Editing an antibody Fv against a cyanobacterial response regulator

The starting design is an antibody Fv that sits with loops from both chains against the helices and connecting loops of a response regulatory domain-containing protein from Cyanobacteriota.

Target: MALVLIIDDAAFSRRMIRKFLQVDGYEILEASNGREGLEMVHKHQPNCVLADILMPEMNGFEFLQALQDEQLKIPTIIISADIQDGSRNQSYQLGAVNFINKPPKESELRAAVQQVLNTKE

Starting design: VH: QVQLVQSGAEVKKPGASVKVSCKASGYTSTFGSFHWVRQAPGQGLEWMGRIFPAFDSTKYAPRLQDRVTMTRDTSTSTVYMELSSLRSEDTAVYYCARKEIPTSITDEQKEYWGQGTTVTVSS VL: DVVMTQSPLSLPVTLGQPASISCKSSQSLVNIGGITLLNWFQQRPGQSPRRLIYKVSNRDSGVPDRFSGSGSGTDFTLKISRVEAEDVGVYYCMQSTEWPLTFGQGTRLEIK

Here is the predicted structure of the unmutated complex.
Amino acid sequence: MALVLIIDDAAFSRRMIRKFLQVDGYEILEASNGREGLEMVHKHQPNCVLADILMPEMNGFEFLQALQDEQLKIPTIIISADIQDGSRNQSYQLGAVNFINKPPKESELRAAVQQVLNTKE
Amino acid sequence: QVQLVQSGAEVKKPGASVKVSCKASGYTSTFGSFHWVRQAPGQGLEWMGRIFPAFDSTKYAPRLQDRVTMTRDTSTSTVYMELSSLRSEDTAVYYCARKEIPTSITDEQKEYWGQGTTVTVSS
Amino acid sequence: DVVMTQSPLSLPVTLGQPASISCKSSQSLVNIGGITLLNWFQQRPGQSPRRLIYKVSNRDSGVPDRFSGSGSGTDFTLKISRVEAEDVGVYYCMQSTEWPLTFGQGTRLEIK
Repeated sequence: MALVLIIDDAAFSRRMIRKFLQVDGYEILEASNGREGLEMVHKHQPNCVLADILMPEMNGFEFLQALQDEQLKIPTIIISADIQDGSRNQSYQLGAVNFINKPPKESELRAAVQQVLNTKE
Repeated sequence: QVQLVQSGAEVKKPGASVKVSCKASGYTSTFGSFHWVRQAPGQGLEWMGRIFPAFDSTKYAPRLQDRVTMTRDTSTSTVYMELSSLRSEDTAVYYCARKEIPTSITDEQKEYWGQGTTVTVSS
Repeated sequence: DVVMTQSPLSLPVTLGQPASISCKSSQSLVNIGGITLLNWFQQRPGQSPRRLIYKVSNRDSGVPDRFSGSGSGTDFTLKISRVEAEDVGVYYCMQSTEWPLTFGQGTRLEIK
């Protein structure tokens, strides 16, 4: 059973994403900022992370950098309302495996997570 | 400025254990990992393992994993590396290095090294 | 373990001349996010190692611009455009893509 971590400071966003993914039978963890998310990565070793960019304490870019610095092989999909081309490009330069605009469509989100989990194995 | 100060040189006999400390002073971040790297006389660098003190998370080089233990004391910003069942081949300078996790995107990655601790294993 | 192979192991250089050090990995150093985590370290005589370059080509703060890194996949190069006396020491490549972290054998740079 795959373990998916959702990192987003907005409870509504986390609940929506959880609801979309629950139909696929994943175990879901939640974090409200990048610091808490990084702690959960160390503790639980999730198979996939879904992270917002704009978060308190540690934003999504800082989170991606931290994964690299610690050799944490956790594929991370950025889900963000920040539609600027710079944010998408920077996410990929920091190692994001995908970028999804908020609000995510259920089919797009589920496909992206499935693709990550099939590739990671 | 962050400085890493390691404990003093040690002389040990084969079969003994050694515990080296590494204290961070000038600490500016709650997030960071400590790596241990050793260097035998005239030889290159060998990564031994890493501890992430905030989460008590360790990862050891497979060649050493049955003999090395890394621990932390968060109240003193100190990490320890203990190597057991010492052999003459373990004679080396042992370095700690701290990697900071940036708190903003404009921060450069920072890496600091301790002064090294000489461990001599001789019969 | 990823094996890192440096050449040459000994590199005598005339002051003011360029120097080039090769590092080859036994497998690709590109991680799942497409980032290549290849680092270069300098160890001056009697000193602790110092990181010079991270992610193939990014210089650390305070590293002179005469140092440059390049490469991709499994083949990497550190270049010093004009060697100065302070550059004497041993240079190591190191990969941080895979566990465990591994260093090359080192290249001793000397002024001839």

All structures and binding outcomes here are computed predictions, not measurements. Numbering runs sequentially along each chain, not by an antibody scheme. Binder residues are marked heavy or light, and unmarked residues are the target's.

Heavy Phe31, Phe52, Phe55 and Ile105 cover a largely hydrophobic area that includes target Leu38, Met58 and Phe61. Salt bridges join heavy Arg50 to Glu70 and light Glu98 to Lys73. Each design is made from, and compared with, the best so far, called the parent.

Design 1 is heavy F55P + S57F. Heavy Phe55 lies against Leu38 and Glu39, while heavy Ser57 grazes His42. It ranks worse than the parent and has no reliable pose. Proline may sacrifice aromatic packing and distort the loop.

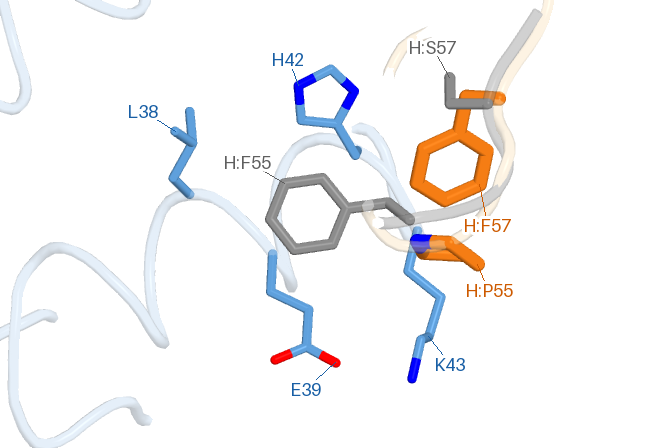
Heavy F55P + S57F near target Leu38, Glu39 and His42, with old side chains gray, new ones orange and target residues blue. In every panel, a dashed line is a polar contact in that particular model; the description keeps to bonds found in a majority of the models.

Design 2, light I32A + S96T, changes an isoleucine resting on Lys73 and Pro75 and a serine with a backbone hydrogen bond to Gln71. It is predicted to bind worse. Its placement is uncertain, but alanine plausibly covers too little of that patch.

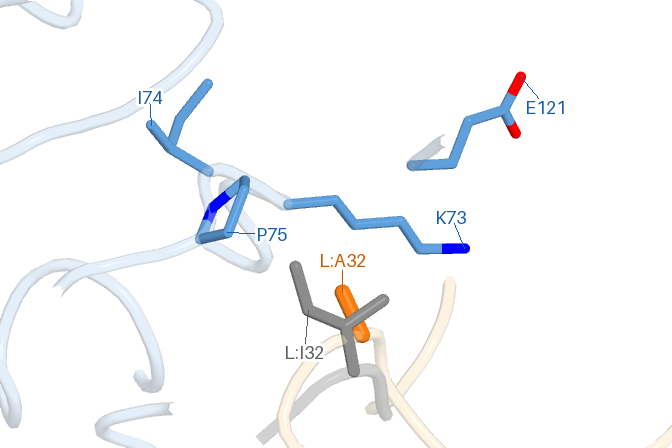
Light I32A beside target Lys73, Ile74 and Pro75.

Design 3, light I32M + E98K, edits the same isoleucine and the glutamate paired with Lys73. This is a poorer predicted binder, without a dependable pose. Turning a salt bridge into a meeting of positive charges is a likely cost.

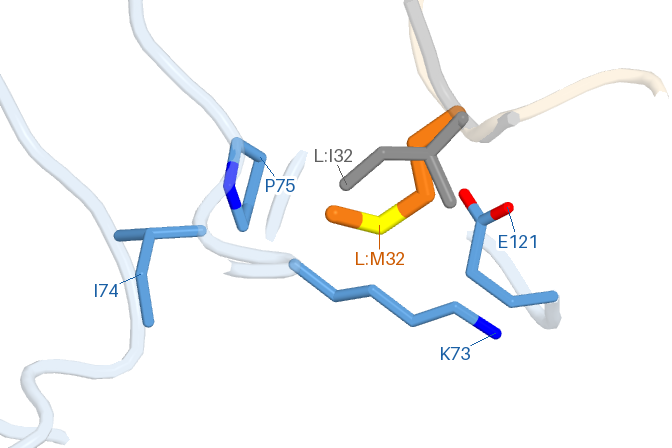
Light I32M beside target Lys73, Ile74 and Pro75.

Design 4 is heavy K99D + light G33L. The lysine just reaches Asp69, and the glycine skims Gly95, Ala96 and Val97. The pair ranks worse, and no new contacts can be trusted. Aspartate may repel Asp69, and leucine may not fit where glycine does.

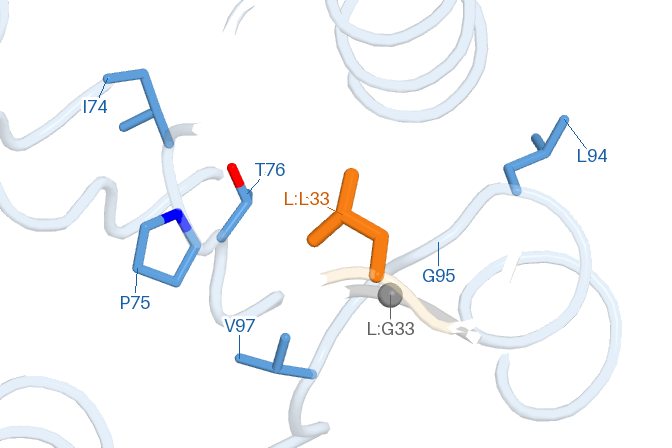
Light G33L near target Leu94, Gly95 and Val97.

Design 5, heavy P102W + light E98W, replaces a proline in faint contact with Glu62 and Gln65, along with the salt-bridge partner of Lys73. Predicted binding is worse. The pose is unresolved, though tryptophan cannot supply the lost negative charge.

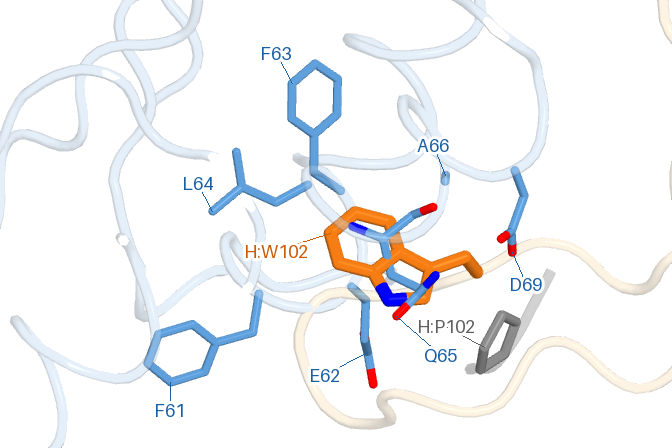
Heavy P102W near target Phe61, Glu62 and Gln65.

Design 6 is light K55L + S96T. The lysine brushes Gln68 and Leu94, and the serine has its backbone bond to Gln71. It ranks worse, with no clear placement. Light S96T also appears in design 2, but is never tested alone, so the blame stays open.

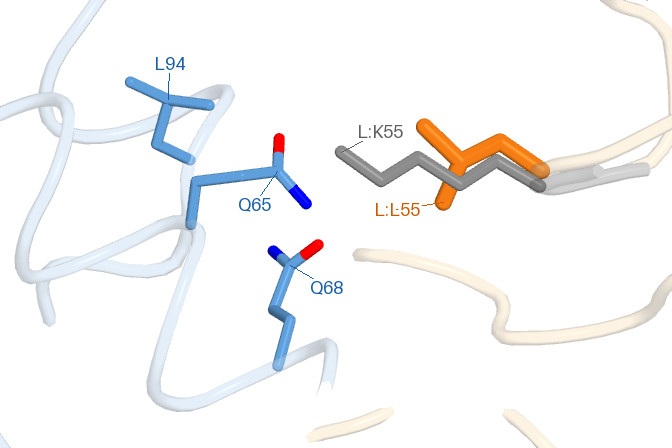
Light K55L near target Gln65, Gln68 and Leu94.

In design 7, heavy S33K + P102S, the serine has no consistent target contact and the proline only grazes Glu62 and Gln65. The result is a poorer predicted binder. Without a trustworthy pose, the contacts do not explain why.

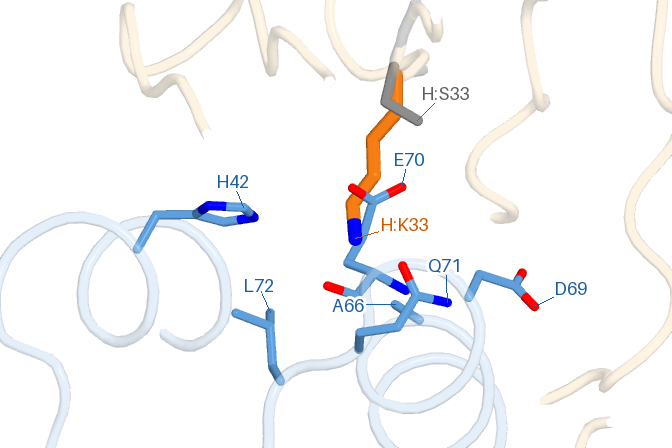
Heavy S33K near target Ala66, Asp69 and Glu70.

Design 8, heavy I101Y + P102L, changes that proline and the neighboring isoleucine, which has no consistent contact. It ranks far better and becomes the parent. Heavy Tyr101 lies along Glu62, Gln65, Ala66 and Asp69 and hydrogen-bonds to Asp69. Heavy Leu102 rests on Gln65 and forms a backbone hydrogen bond with it. Heavy Arg50 also gains a bond to the Asp69 backbone, and heavy Thr103 meets Glu62. Tyrosine probably suits this helix because its ring covers successive turns while its hydroxyl can bond to an acid, although the two edits share the credit.

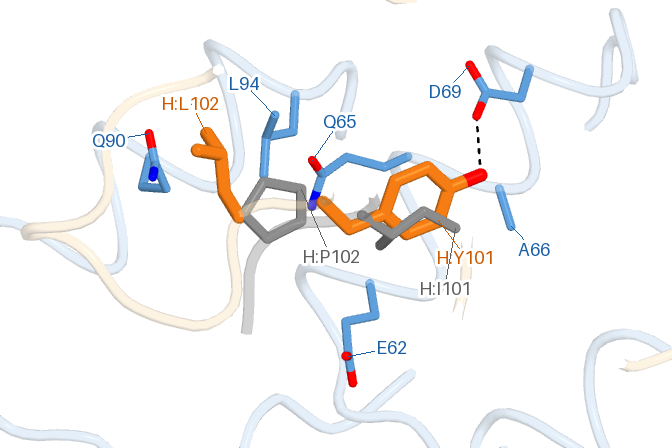
Heavy I101Y + P102L with target Glu62, Gln65, Ala66 and Asp69.

Design 9 is heavy F55L + Y101R. In this parent the phenylalanine touches Arg35, Leu38, Glu39 and Met58, and the tyrosine spans Glu62 to Asp69. It is predicted to bind worse. Heavy Leu55 loses Met58, and heavy Arg101 trades the tyrosine's contacts for a salt bridge to Glu62. Backbone hydrogen bonds with Asn59, Gln65 and Asp69 also disappear. The charge pair and some new packing nearby apparently cannot repay those losses.

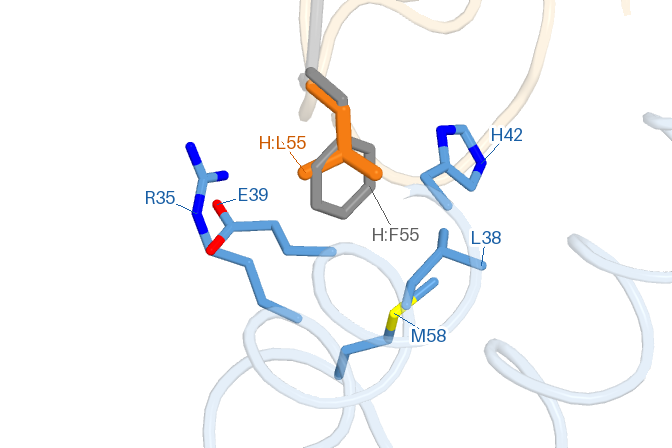
Heavy F55L among target Arg35, Leu38, Glu39 and Met58.

Design 10, heavy F31H + Y101R, replaces the same tyrosine and a phenylalanine lying against Glu57, Met58 and Glu62. It ranks far worse and yields no reliable pose. The steeper fall than in design 9 suggests that a hydrophobic ring matters at heavy position 31.

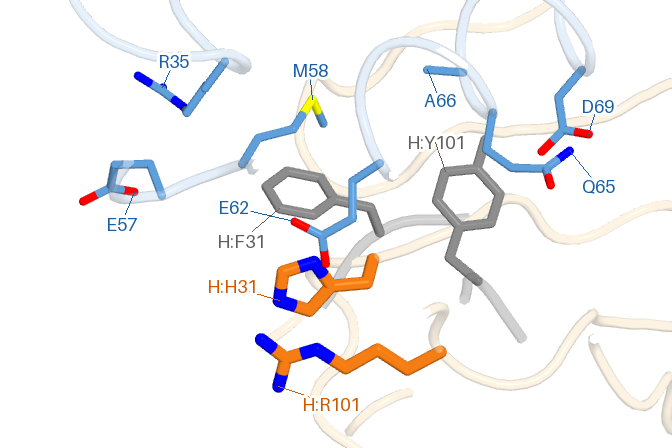
Heavy F31H + Y101R with target Glu57, Met58, Glu62 and Asp69.

Design 11 is heavy L102R + light T97N. The leucine engages Gln65, and the threonine lightly touches Gln71. This is a poorer predicted binder. Heavy Arg102 keeps the backbone bond to Gln65 but shifts its packing to Gln90, where it also hydrogen-bonds, and light Asn97 gains a backbone bond to Lys73. Heavy Arg50, however, loses its bond to Asp69 and its packing against Glu70. Looser contact along that helix may outweigh the additions.

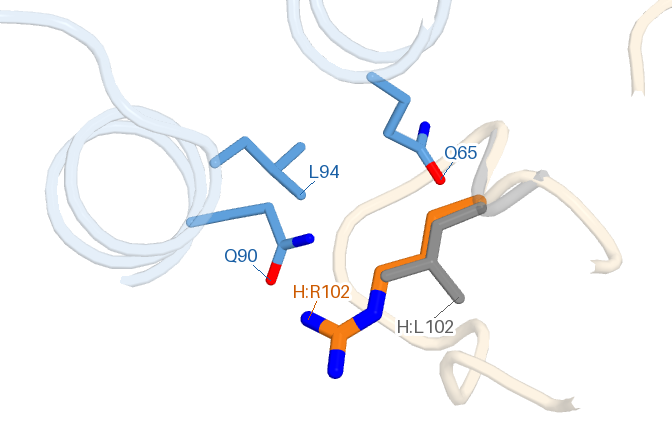
Heavy L102R with target Gln65, Gln90 and Leu94.

Design 12, light I35V + L101E, edits an isoleucine resting on Gln93 and Gly95 and a leucine that just reaches Gln71. It is predicted to bind better, and both edits carry forward. Light Val35 makes only glancing contact, while light Glu101 hydrogen-bonds to Gln71 despite sitting near the like-charged Asp69. Heavy His35 gains a bond to Asp69, heavy Leu102 reaches Gln90, and light Ile32 reaches Ile74. These gains seem to outweigh the repulsion and heavy Arg50's loss of its Glu70 salt bridge and Asp69 backbone bond.

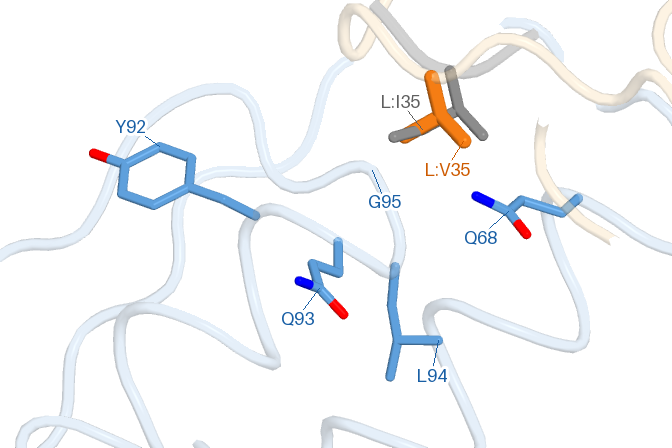
Light I35V near target Gln93, Leu94 and Gly95.

Design 13 is heavy L102G + light I32W. The leucine lies against Gln65 and Gln90, and the isoleucine against Lys73, Ile74 and Pro75. Predicted binding is far worse, with no dependable placement. Glycine removes a packing side chain and may loosen the loop, while tryptophan may be the wrong shape for its patch.

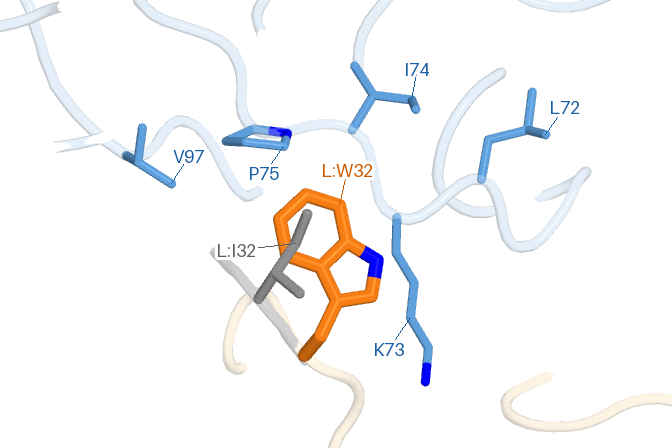
Light I32W beside target Lys73, Ile74 and Pro75.

Design 14, heavy F52H + light T97S, changes a phenylalanine touching Leu38, Ala66 and Glu70 and the threonine grazing Gln71. It is a better predicted binder and takes over as parent. Heavy His52 sits against Asp69 and Glu70 and hydrogen-bonds to both. Light Ser97 makes a backbone bond to Lys73, which also gains a bond from light Asn31. Histidine probably suits this acidic spot by keeping a flat ring while adding hydrogen-bond donors, though its effect is not separated from the serine's.

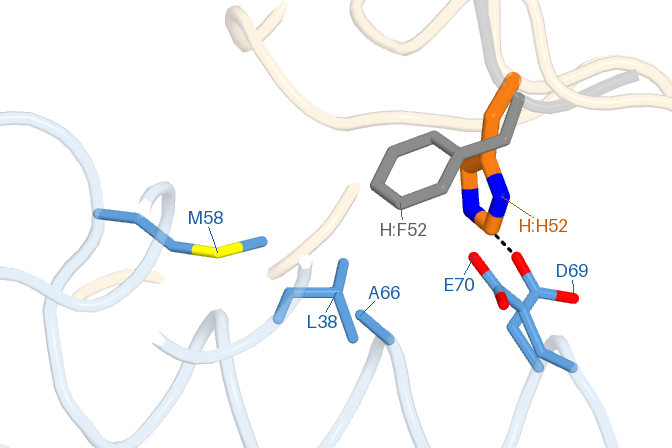
Heavy F52H with target Leu38, Ala66, Asp69 and Glu70.

Design 15 is heavy S104Y + Q109S. The serine skims Phe61 and Gln90, and the glutamine skims Gln65 and Leu94. It ranks far worse. No pose is reliable, and such faint contacts explain little, but tyrosine may crowd the interface or either edit may reshape the loop.

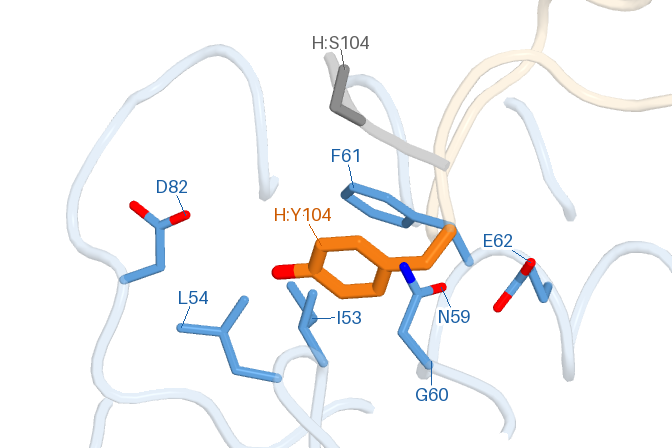
Heavy S104Y near target Asn59, Gly60 and Phe61.

Design 16, heavy H52F + Y101L, replaces the histidine bonded to Asp69 and Glu70 and the tyrosine bonded to Asp69. It is predicted to bind worse. Heavy Phe52 returns to Leu38, Ala66 and Glu70, heavy Leu101 covers only Glu62 and Gln65, and heavy His35 loses its bond to Asp69. Neither new side chain can donate a hydrogen bond, which likely leaves Asp69 short of partners.

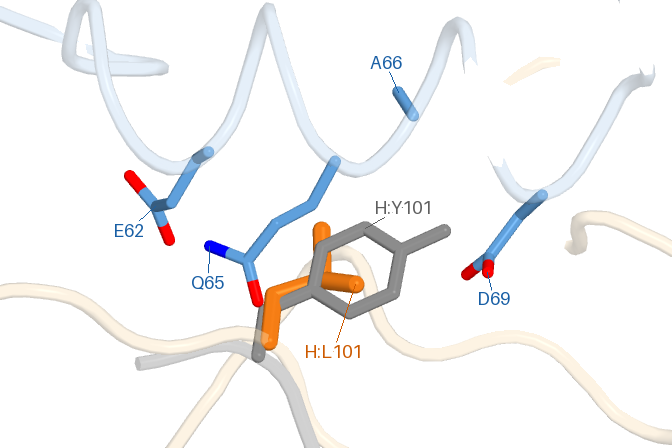
Heavy Y101L with target Glu62, Gln65, Ala66 and Asp69.

The best overall is design 14, which carries heavy F52H + I101Y + P102L and light I35V + T97S + L101E. It ranks far better than the start, and its interface is predicted with confidence.

Final design: VH: QVQLVQSGAEVKKPGASVKVSCKASGYTSTFGSFHWVRQAPGQGLEWMGRIHPAFDSTKYAPRLQDRVTMTRDTSTSTVYMELSSLRSEDTAVYYCARKEYLTSITDEQKEYWGQGTTVTVSS VL: DVVMTQSPLSLPVTLGQPASISCKSSQSLVNIGGVTLLNWFQQRPGQSPRRLIYKVSNRDSGVPDRFSGSGSGTDFTLKISRVEAEDVGVYYCMQSSEWPETFGQGTRLEIK

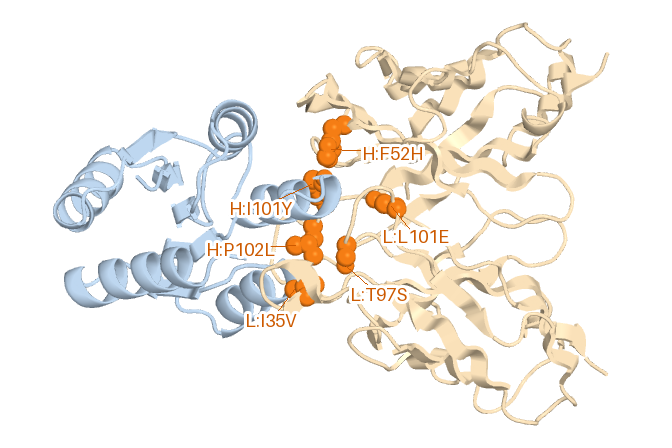
The whole final complex, with the target pale blue, the binder pale orange and side chains that differ from the start as orange spheres.

Against this target, the predictions favor a binder that covers the helix from Phe61 to Glu70 and surrounds Asp69 with polar partners. That means hydrogen-bonding rings at heavy Tyr101 and His52, supported by heavy Ser33 and His35 and a salt bridge from heavy Lys99. Beside them, they favor hydrophobic side chains: heavy Phe31 and Phe55 around target Met58, and heavy Leu102 and Ile105 on target Phe61. Along the Gln71 to Pro75 loop, they favor light Ile32 for packing, light Ser96 and Ser97 for backbone bonds, light Glu98 opposite target Lys73, and light Glu101 bonded to target Gln71.

Because the edits come in pairs, these single-position preferences are inferences. The predictions argue against giving up the aromatic contacts or the Lys73 salt bridge, placing arginine at heavy 101 or 102, and adding bulk at small residues such as light Gly33 and heavy Ser104 just because they make little contact.